The target was a PIN domain-containing protein from Bacteroidota, possibly just one domain of the full protein. The binder was a 116-residue nanobody.

Target sequence: MAFKVFCDANFLLDLTLKRAAFSDVSIVMQAAINRDIEACTTPAILHIASYFLAKAHNSATAKAIIRALLNDVTIIDCSHATAVVAVNSAITDVEDALQYYSALAHNVDYFISGDAGLKKVALPQLPVLTAKALLPLLP

Starting nanobody: QVQLQESGGGLVQPGGSLRLSCAASGDISRLAFMGWYRQSPGKQRELVATITVDGIPYHVYSVKGRFTISRENAKNAWYLQMNSLKPEDTGVYYCHAYQLFGPDSWGQGTQVTVSS

Modelled complex:
Amino acid sequence: MAFKVFCDANFLLDLTLKRAAFSDVSIVMQAAINRDIEACTTPAILHIASYFLAKAHNSATAKAIIRALLNDVTIIDCSHATAVVAVNSAITDVEDALQYYSALAHNVDYFISGDAGLKKVALPQLPVLTAKALLPLLP
Amino acid sequence: QVQLQESGGGLVQPGGSLRLSCAASGDISRLAFMGWYRQSPGKQRELVATITVDGIPYHVYSVKGRFTISRENAKNAWYLQMNSLKPEDTGVYYCHAYQLFGPDSWGQGTQVTVSS
Repeated sequence: MAFKVFCDANFLLDLTLKRAAFSDVSIVMQAAINRDIEACTTPAILHIASYFLAKAHNSATAKAIIRALLNDVTIIDCSHATAVVAVNSAITDVEDALQYYSALAHNVDYFISGDAGLKKVALPQLPVLTAKALLPLLP
Repeated sequence: QVQLQESGGGLVQPGGSLRLSCAASGDISRLAFMGWYRQSPGKQRELVATITVDGIPYHVYSVKGRFTISRENAKNAWYLQMNSLKPEDTGVYYCHAYQLFGPDSWGQGTQVTVSS
């Protein structure tokens, strides 16, 4: 059974800007390209990533990179009901809460983030892992 | 892997023109954009122009209106038409391709010299 992972903004920026974790995140994305796993993110995360890409490059180049990314990363939404649950959760950062609960509502198996605070409050059914920690779990 | 081969550099007088060509081979299916950088003597490599796979160009301010990047899908090639050349355009010009899931690809460089 192919499992589903959520990619946070740092994951996408490590990949697209070739930052220090590039080798780890590219291995995860190769699994998604091969359809061995499903990778997803939210419009809010894509918005954050596109902002930094446009600053590093330009708007047209940022858009081209995002277009390439969307061949292999799907977008999940955040319903009103999910947002209400998220803001009433134990996660104090509203942005983290919205992303985490959106992932939970879409049956994501692993939330990829280096945020230690989010990891500490994560639910058992949606653990928070770094890309590096995820590598041994890939099919 | 994507391999890049430049051509078209040379010596030209101020006000003259050159057309640089870049041919790409290998697995080009994952390219998002390509372009040209240059390195002037004693300076770091700098962006000149980019073009997306669907043909949207971008030119840095110092060359806008004088240089035109273009792409030819059928030949997996892109070009830099350089008009109204100035001595400050002198440098080694590198073609560049961005791929999402691997390192960027670079050509070996072609010398452009603008002098009277």

The site was mostly helical, taking in target residues L15, T16 and F22, the stretch from S26 to I33, and another from H57 to D72, with K18 and N58 in loops. Numbering is sequential along each chain and follows no antibody scheme.

Every structure and outcome here was computed, by comparing predicted interfaces, and none was measured. Each candidate was made from the best design so far, called the reference, and judged against it.

## Candidate 1: R30Y

In the binder's CDR1, R30 lay against target I33 and formed a salt bridge with D72. The predicted affinity with R30Y about equalled that of the reference, which stayed in place. Tyrosine still touched I33, and it both contacted and hydrogen-bonded to D72, apparently a fair exchange for the charge pair.

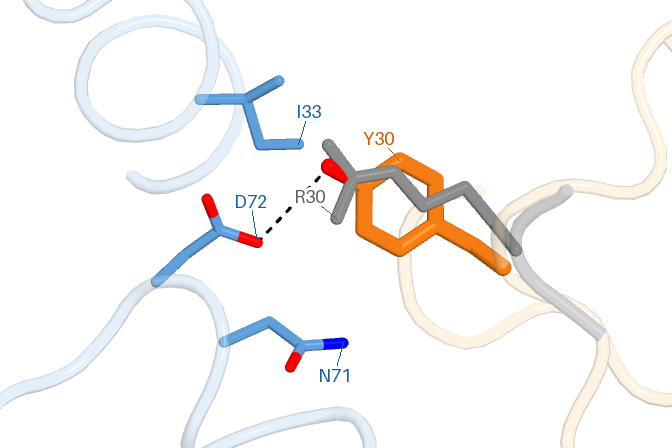
R30Y near target I33, N71 and D72, with the old side chain gray, the new one orange and target residues blue. Here and below, any dashes link polar atoms that lie close in one sampled model; the description keeps to bonds found in a majority of the models.

## Candidate 2: L100W

The binder's L100, in CDR3, nestled among target L15, T16, A68 and L69, with a backbone hydrogen bond to K18. L100W was predicted to weaken binding greatly and was dropped. No reliable bound arrangement emerged, so its contacts could not be read. Tryptophan was probably too large for the space leucine filled.

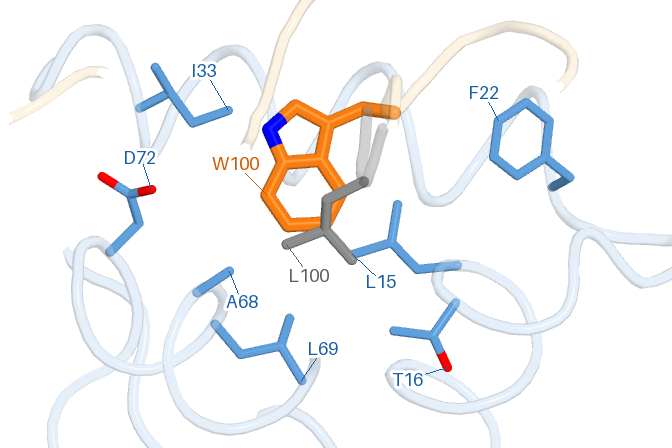
L100W with target L15, T16, A68 and L69.

## Candidate 3: G102L

G102 in CDR3 met the target through a backbone hydrogen bond to K18. The prediction for G102L was that binding was sharply up, and it became the reference. Leucine kept that bond and made no contact of its own, but the neighboring binder residue P103 now rested on target F22. Replacing flexible glycine may have steadied the loop in a shape that suited the site.

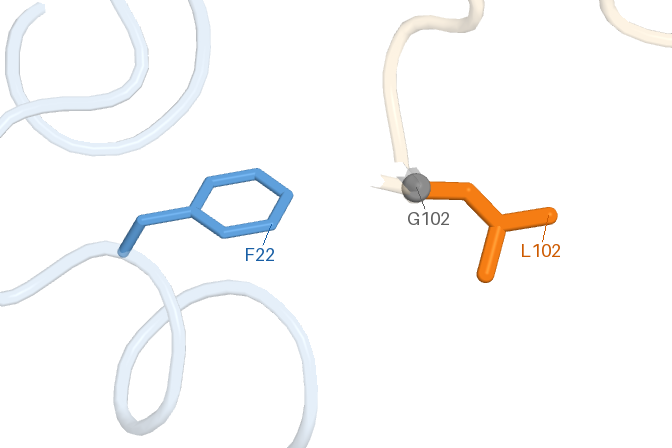
G102L with target F22.

## Candidate 4: Y58V

The binder's Y58, in CDR2, leaned on the target's N58. Adding Y58V was expected to make binding weaker, so tyrosine stayed. Valine still reached N58, and the contacts alone did not explain the loss, though a small branched side chain plausibly covered less surface than the ring.

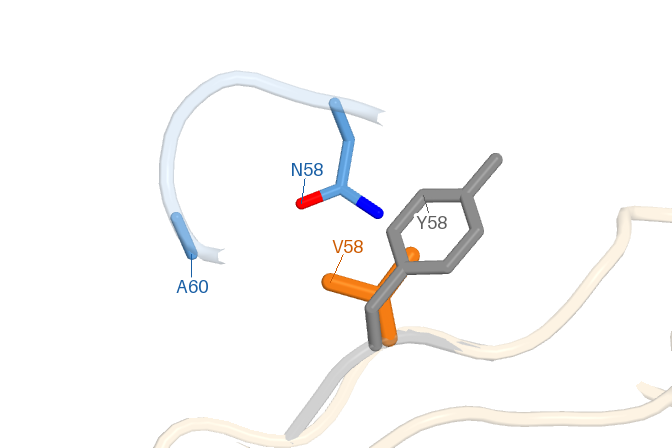
Y58V with target N58 and A60.

## Candidate 5: F33Y

In the reference, CDR1 residue F33 touched target H57, T61 and I65. The modelled affinity with F33Y trailed that of the reference, and the mutation was set aside. Tyrosine retained T61 and I65 but lost H57. Its hydroxyl found no hydrogen-bond partner on the target and may have nudged the ring out of place.

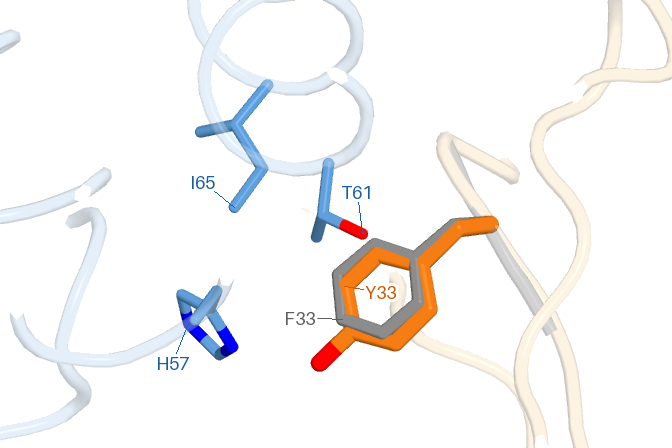
F33Y with target H57, T61 and I65.

## Candidate 6: Q99F/F101L

In CDR3, Q99 made a backbone hydrogen bond to target K18, while F101 contacted L15, M29, I33 and D72. Q99F/F101L weakened predicted binding severely and was discarded. F99 kept the backbone bond, but L101 shifted to target S26, Q30 and I33. The binder's I56 also lost target A60, and L100 lost T16. Removing the ring from a largely hydrophobic patch was a likely cause, although neither mutation was tested alone.

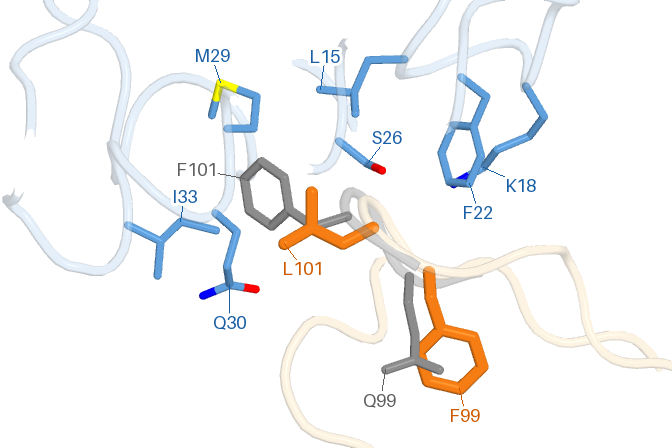
Q99F/F101L with target L15, K18, S26, M29, Q30 and I33.

## Candidate 7: Q99E/L102I

Binder residues Q99 and L102 each held target K18 through a backbone hydrogen bond. For Q99E/L102I, computed binding was up, and the pair joined the reference. Both bonds survived, and the binder's D104 gained a salt bridge with K18. Extra negative charge near the lysine could have helped, as could a β-branched residue restraining the loop, but the two contributions could not be separated.

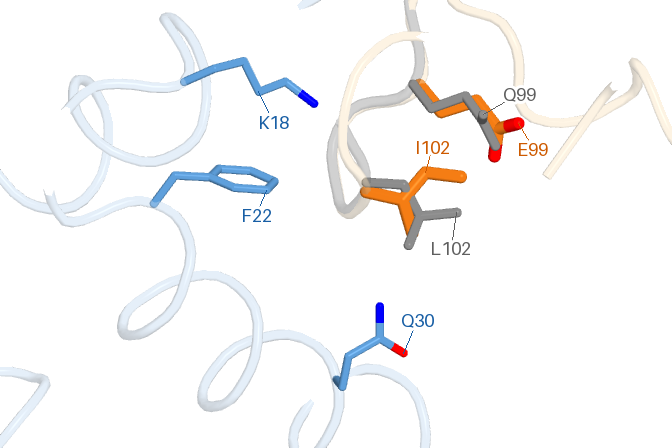
Q99E/L102I with target K18, F22 and Q30.

## Candidate 8: Y98W

Y98 in CDR3 lay against target T16, K18 and I65 and hydrogen-bonded to the T16 backbone. Introducing Y98W was predicted to loosen binding, and the reference stood. Tryptophan touched the same residues without the hydrogen bond, and the binder's L100 lost its backbone bond to K18. The tyrosine hydroxyl seemed to help hold this stretch of loop in register.

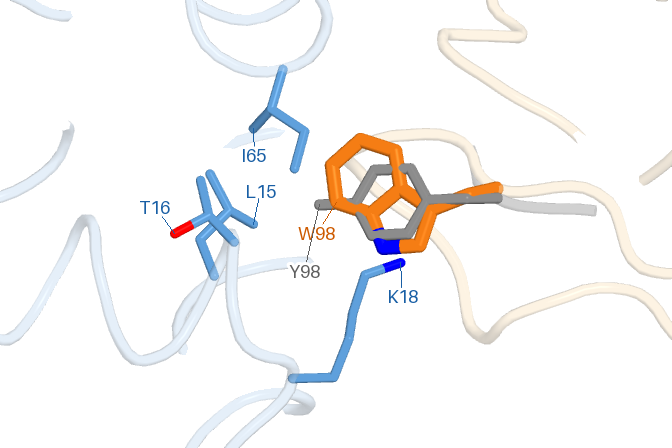
Y98W with target L15, T16, K18 and I65.

## Candidate 9: L100D

The binder's L100 still sat among target L15, T16, A68 and L69 and bonded to K18 through its backbone. The affinity predicted for L100D fell below that of the reference, so leucine remained. Aspartate kept only A68. Binder F101 picked up A68 and L69 but released D72, R30 gained a hydrogen bond to target Q30, and T52 left A64. A short, charged side chain probably suited this greasy hollow poorly. Together with L100W, this suggested that both size and hydrophobicity mattered.

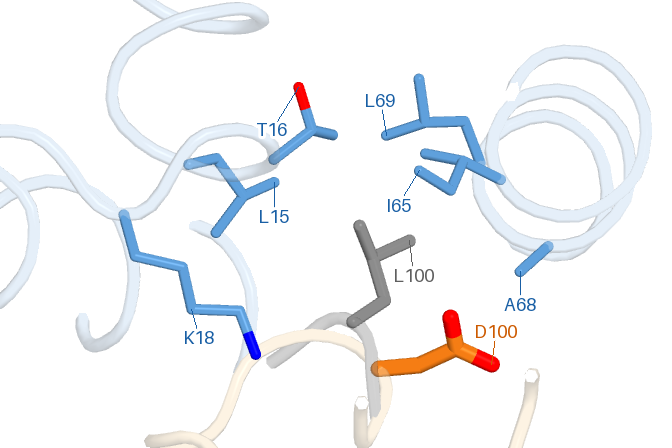
L100D with target L15, T16, K18, A68 and L69.

## Candidate 10: T50A/I56F

In CDR2, T50 only grazed target N58 and T61, while I56 rested on A60. T50A/I56F weakened modelled binding substantially and was not kept. A50 had no consistent contact with the target, and F56 merely brushed A60. The loss was large for such modest contacts, so the loop's own shape may have suffered, through either mutation or both.

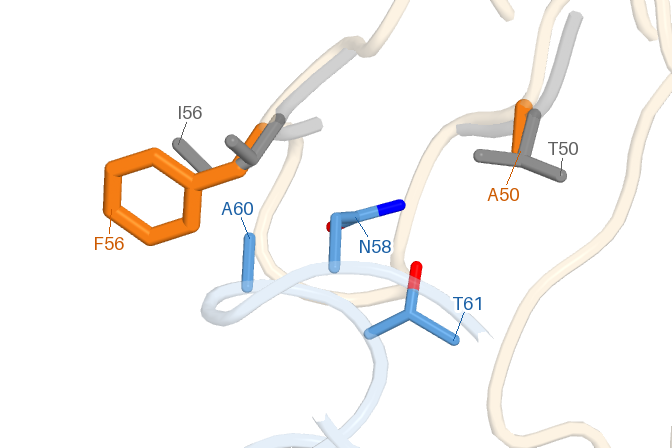
T50A/I56F with target N58, A60 and T61.

## Candidate 11: D104G

D104 in CDR3 formed the salt bridge with target K18. With D104G, predicted binding was far down, and aspartate was retained. Glycine made no lasting target contact, and a new one between binder R30 and target I33 did not compensate. Losing the charge pair was the likeliest reason, perhaps compounded by a more flexible backbone.

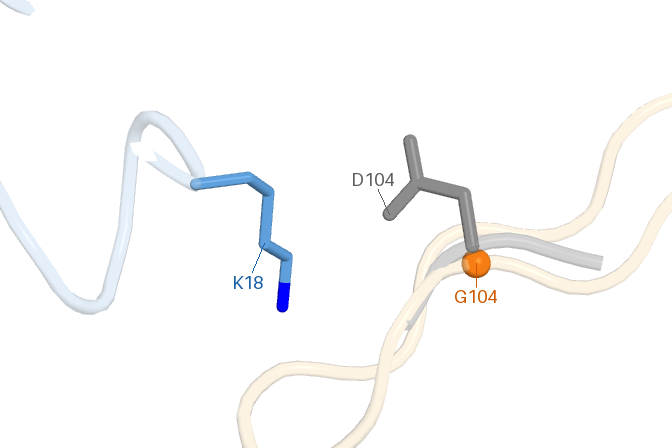
D104G with target K18.

## Candidate 12: A32M

A32 in CDR1 made only faint contact with target A64 and A68. Adding A32M was expected to make binding weaker, and the reference was unchanged. Methionine did reach A64, I65 and A68, but binder T52 lost A64 and F101 lost D72. The long side chain may have filled the gap at the price of displacing other parts of the binder.

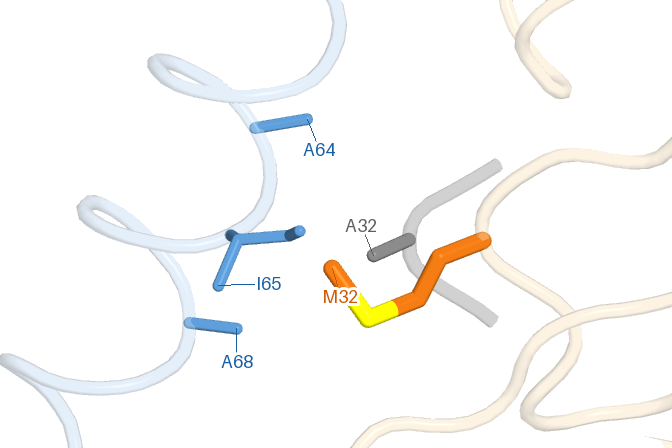
A32M with target A64, I65 and A68.

## Candidate 13: A32I

A32I changed the same alanine, which only skimmed target A64 and A68. Its computed affinity exceeded that of the reference, and it was carried forward. Isoleucine contacted A64, I65 and A68, while binder F33 regained target H57 and T52 gave up a contact with A60. Methionine had reached the same helix residues, so shape probably made the difference, with compact, branched isoleucine fitting at less cost to its neighbors.

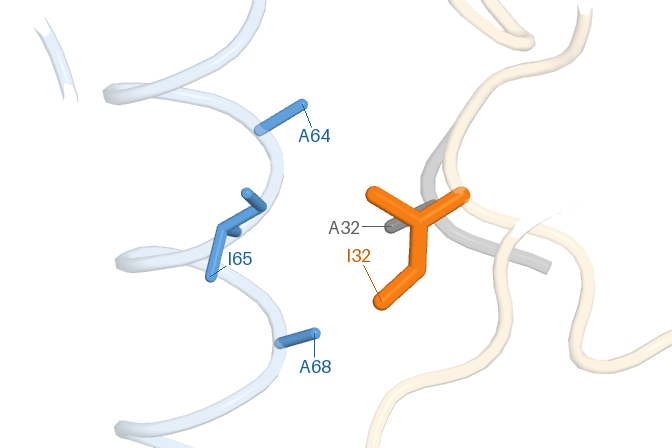
A32I with target A64, I65 and A68.

## Candidate 14: Y98D/P103Q

In CDR3, Y98 hydrogen-bonded to the target's T16 backbone and touched K18 and I65, while P103 sat on F22. Y98D/P103Q was predicted to weaken binding markedly and was dropped. Q103 still met F22, but D98 scarcely reached T16 and K18, and binder L100 lost both T16 and its backbone bond to K18. That bond had also gone with Y98W, which pointed toward the missing tyrosine, though losing proline's rigidity could have contributed.

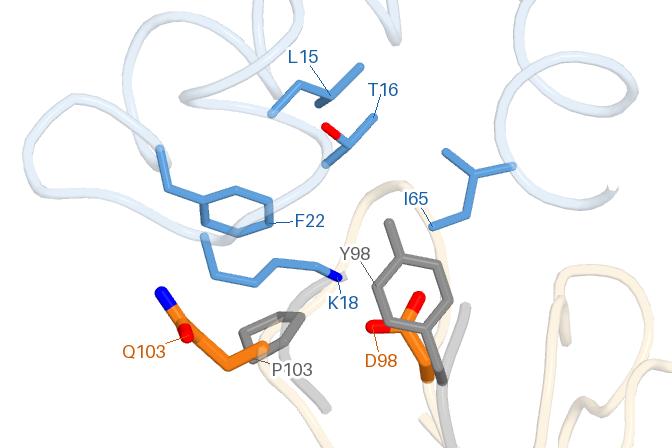
Y98D/P103Q with target T16, K18, F22 and I65.

## Candidate 15: T52R/Y58N

In CDR2, T52 touched target A64, and Y58 touched the target's N58. For T52R/Y58N, modelled binding was steeply down, and the reference held. Arginine moved to A60, and the new asparagine hardly reached the target's N58. Binder I32 lost A68, I56 lost A60, and D54 lost its salt bridge with target R67. A bulky arginine may have pried the loop from the helix, but Y58V had already suggested that removing the tyrosine carried its own cost.

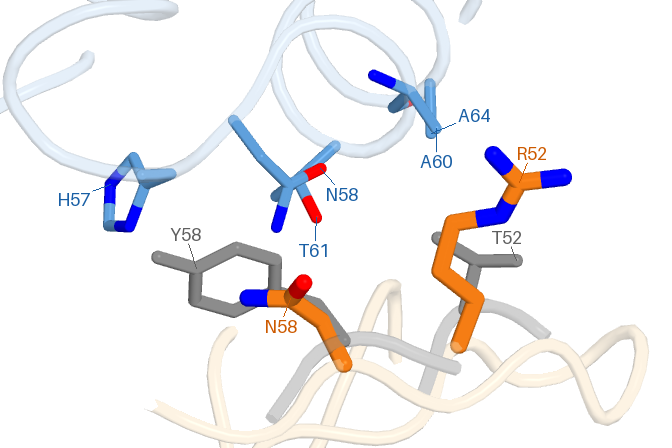
T52R/Y58N with target H57, N58, A60, T61 and A64.

## What the predictions favored

The best design was candidate 13, which carried A32I/Q99E/G102I relative to the start. Its interface was confidently modelled, and its predicted binding was far stronger than that of the starting nanobody.

Final sequence: QVQLQESGGGLVQPGGSLRLSCAASGDISRLIFMGWYRQSPGKQRELVATITVDGIPYHVYSVKGRFTISRENAKNAWYLQMNSLKPEDTGVYYCHAYELFIPDSWGQGTQVTVSS

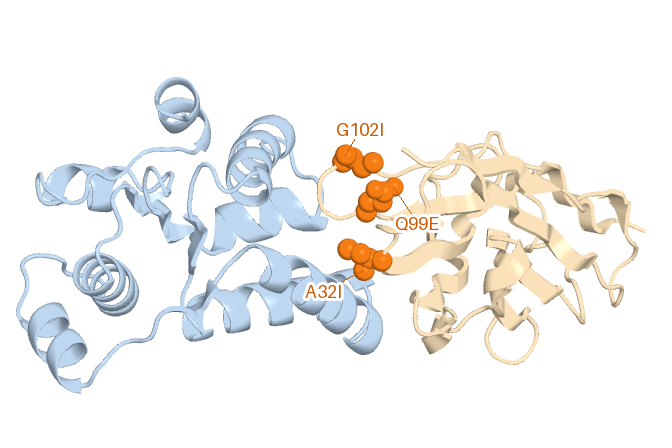
The whole final complex, with the target pale blue, the binder pale orange and side chains that differ from the start as orange spheres.

The predictions favored a CDR3 fitted closely around target K18, with backbone hydrogen bonds from binder positions 99, 100 and 102 and a salt bridge from D104. Position 98 preferred tyrosine, whose hydroxyl could reach the target's T16 backbone. Position 102 did better with an aliphatic side chain than with glycine, and the best design paired isoleucine there with glutamate at 99. For the nearby hydrophobic surface, it kept leucine at 100, phenylalanine at 101 and proline at 103, though the last two were only changed alongside other mutations.

Along the target stretch from H57 to A68, the predictions favored compact, branched isoleucine at binder position 32, phenylalanine at 33 and tyrosine at 58. T52, I56 and the D54 salt bridge to target R67 completed that side, without being tested individually. At the edge, position 30 accepted arginine or tyrosine.

The changes to avoid were tryptophan at 98 or 100, aspartate at 100, methionine at 32, an added hydroxyl at 33, a small side chain at 58 and glycine in place of D104. Extra contacts counted for little in these predictions when they came at the expense of existing ones.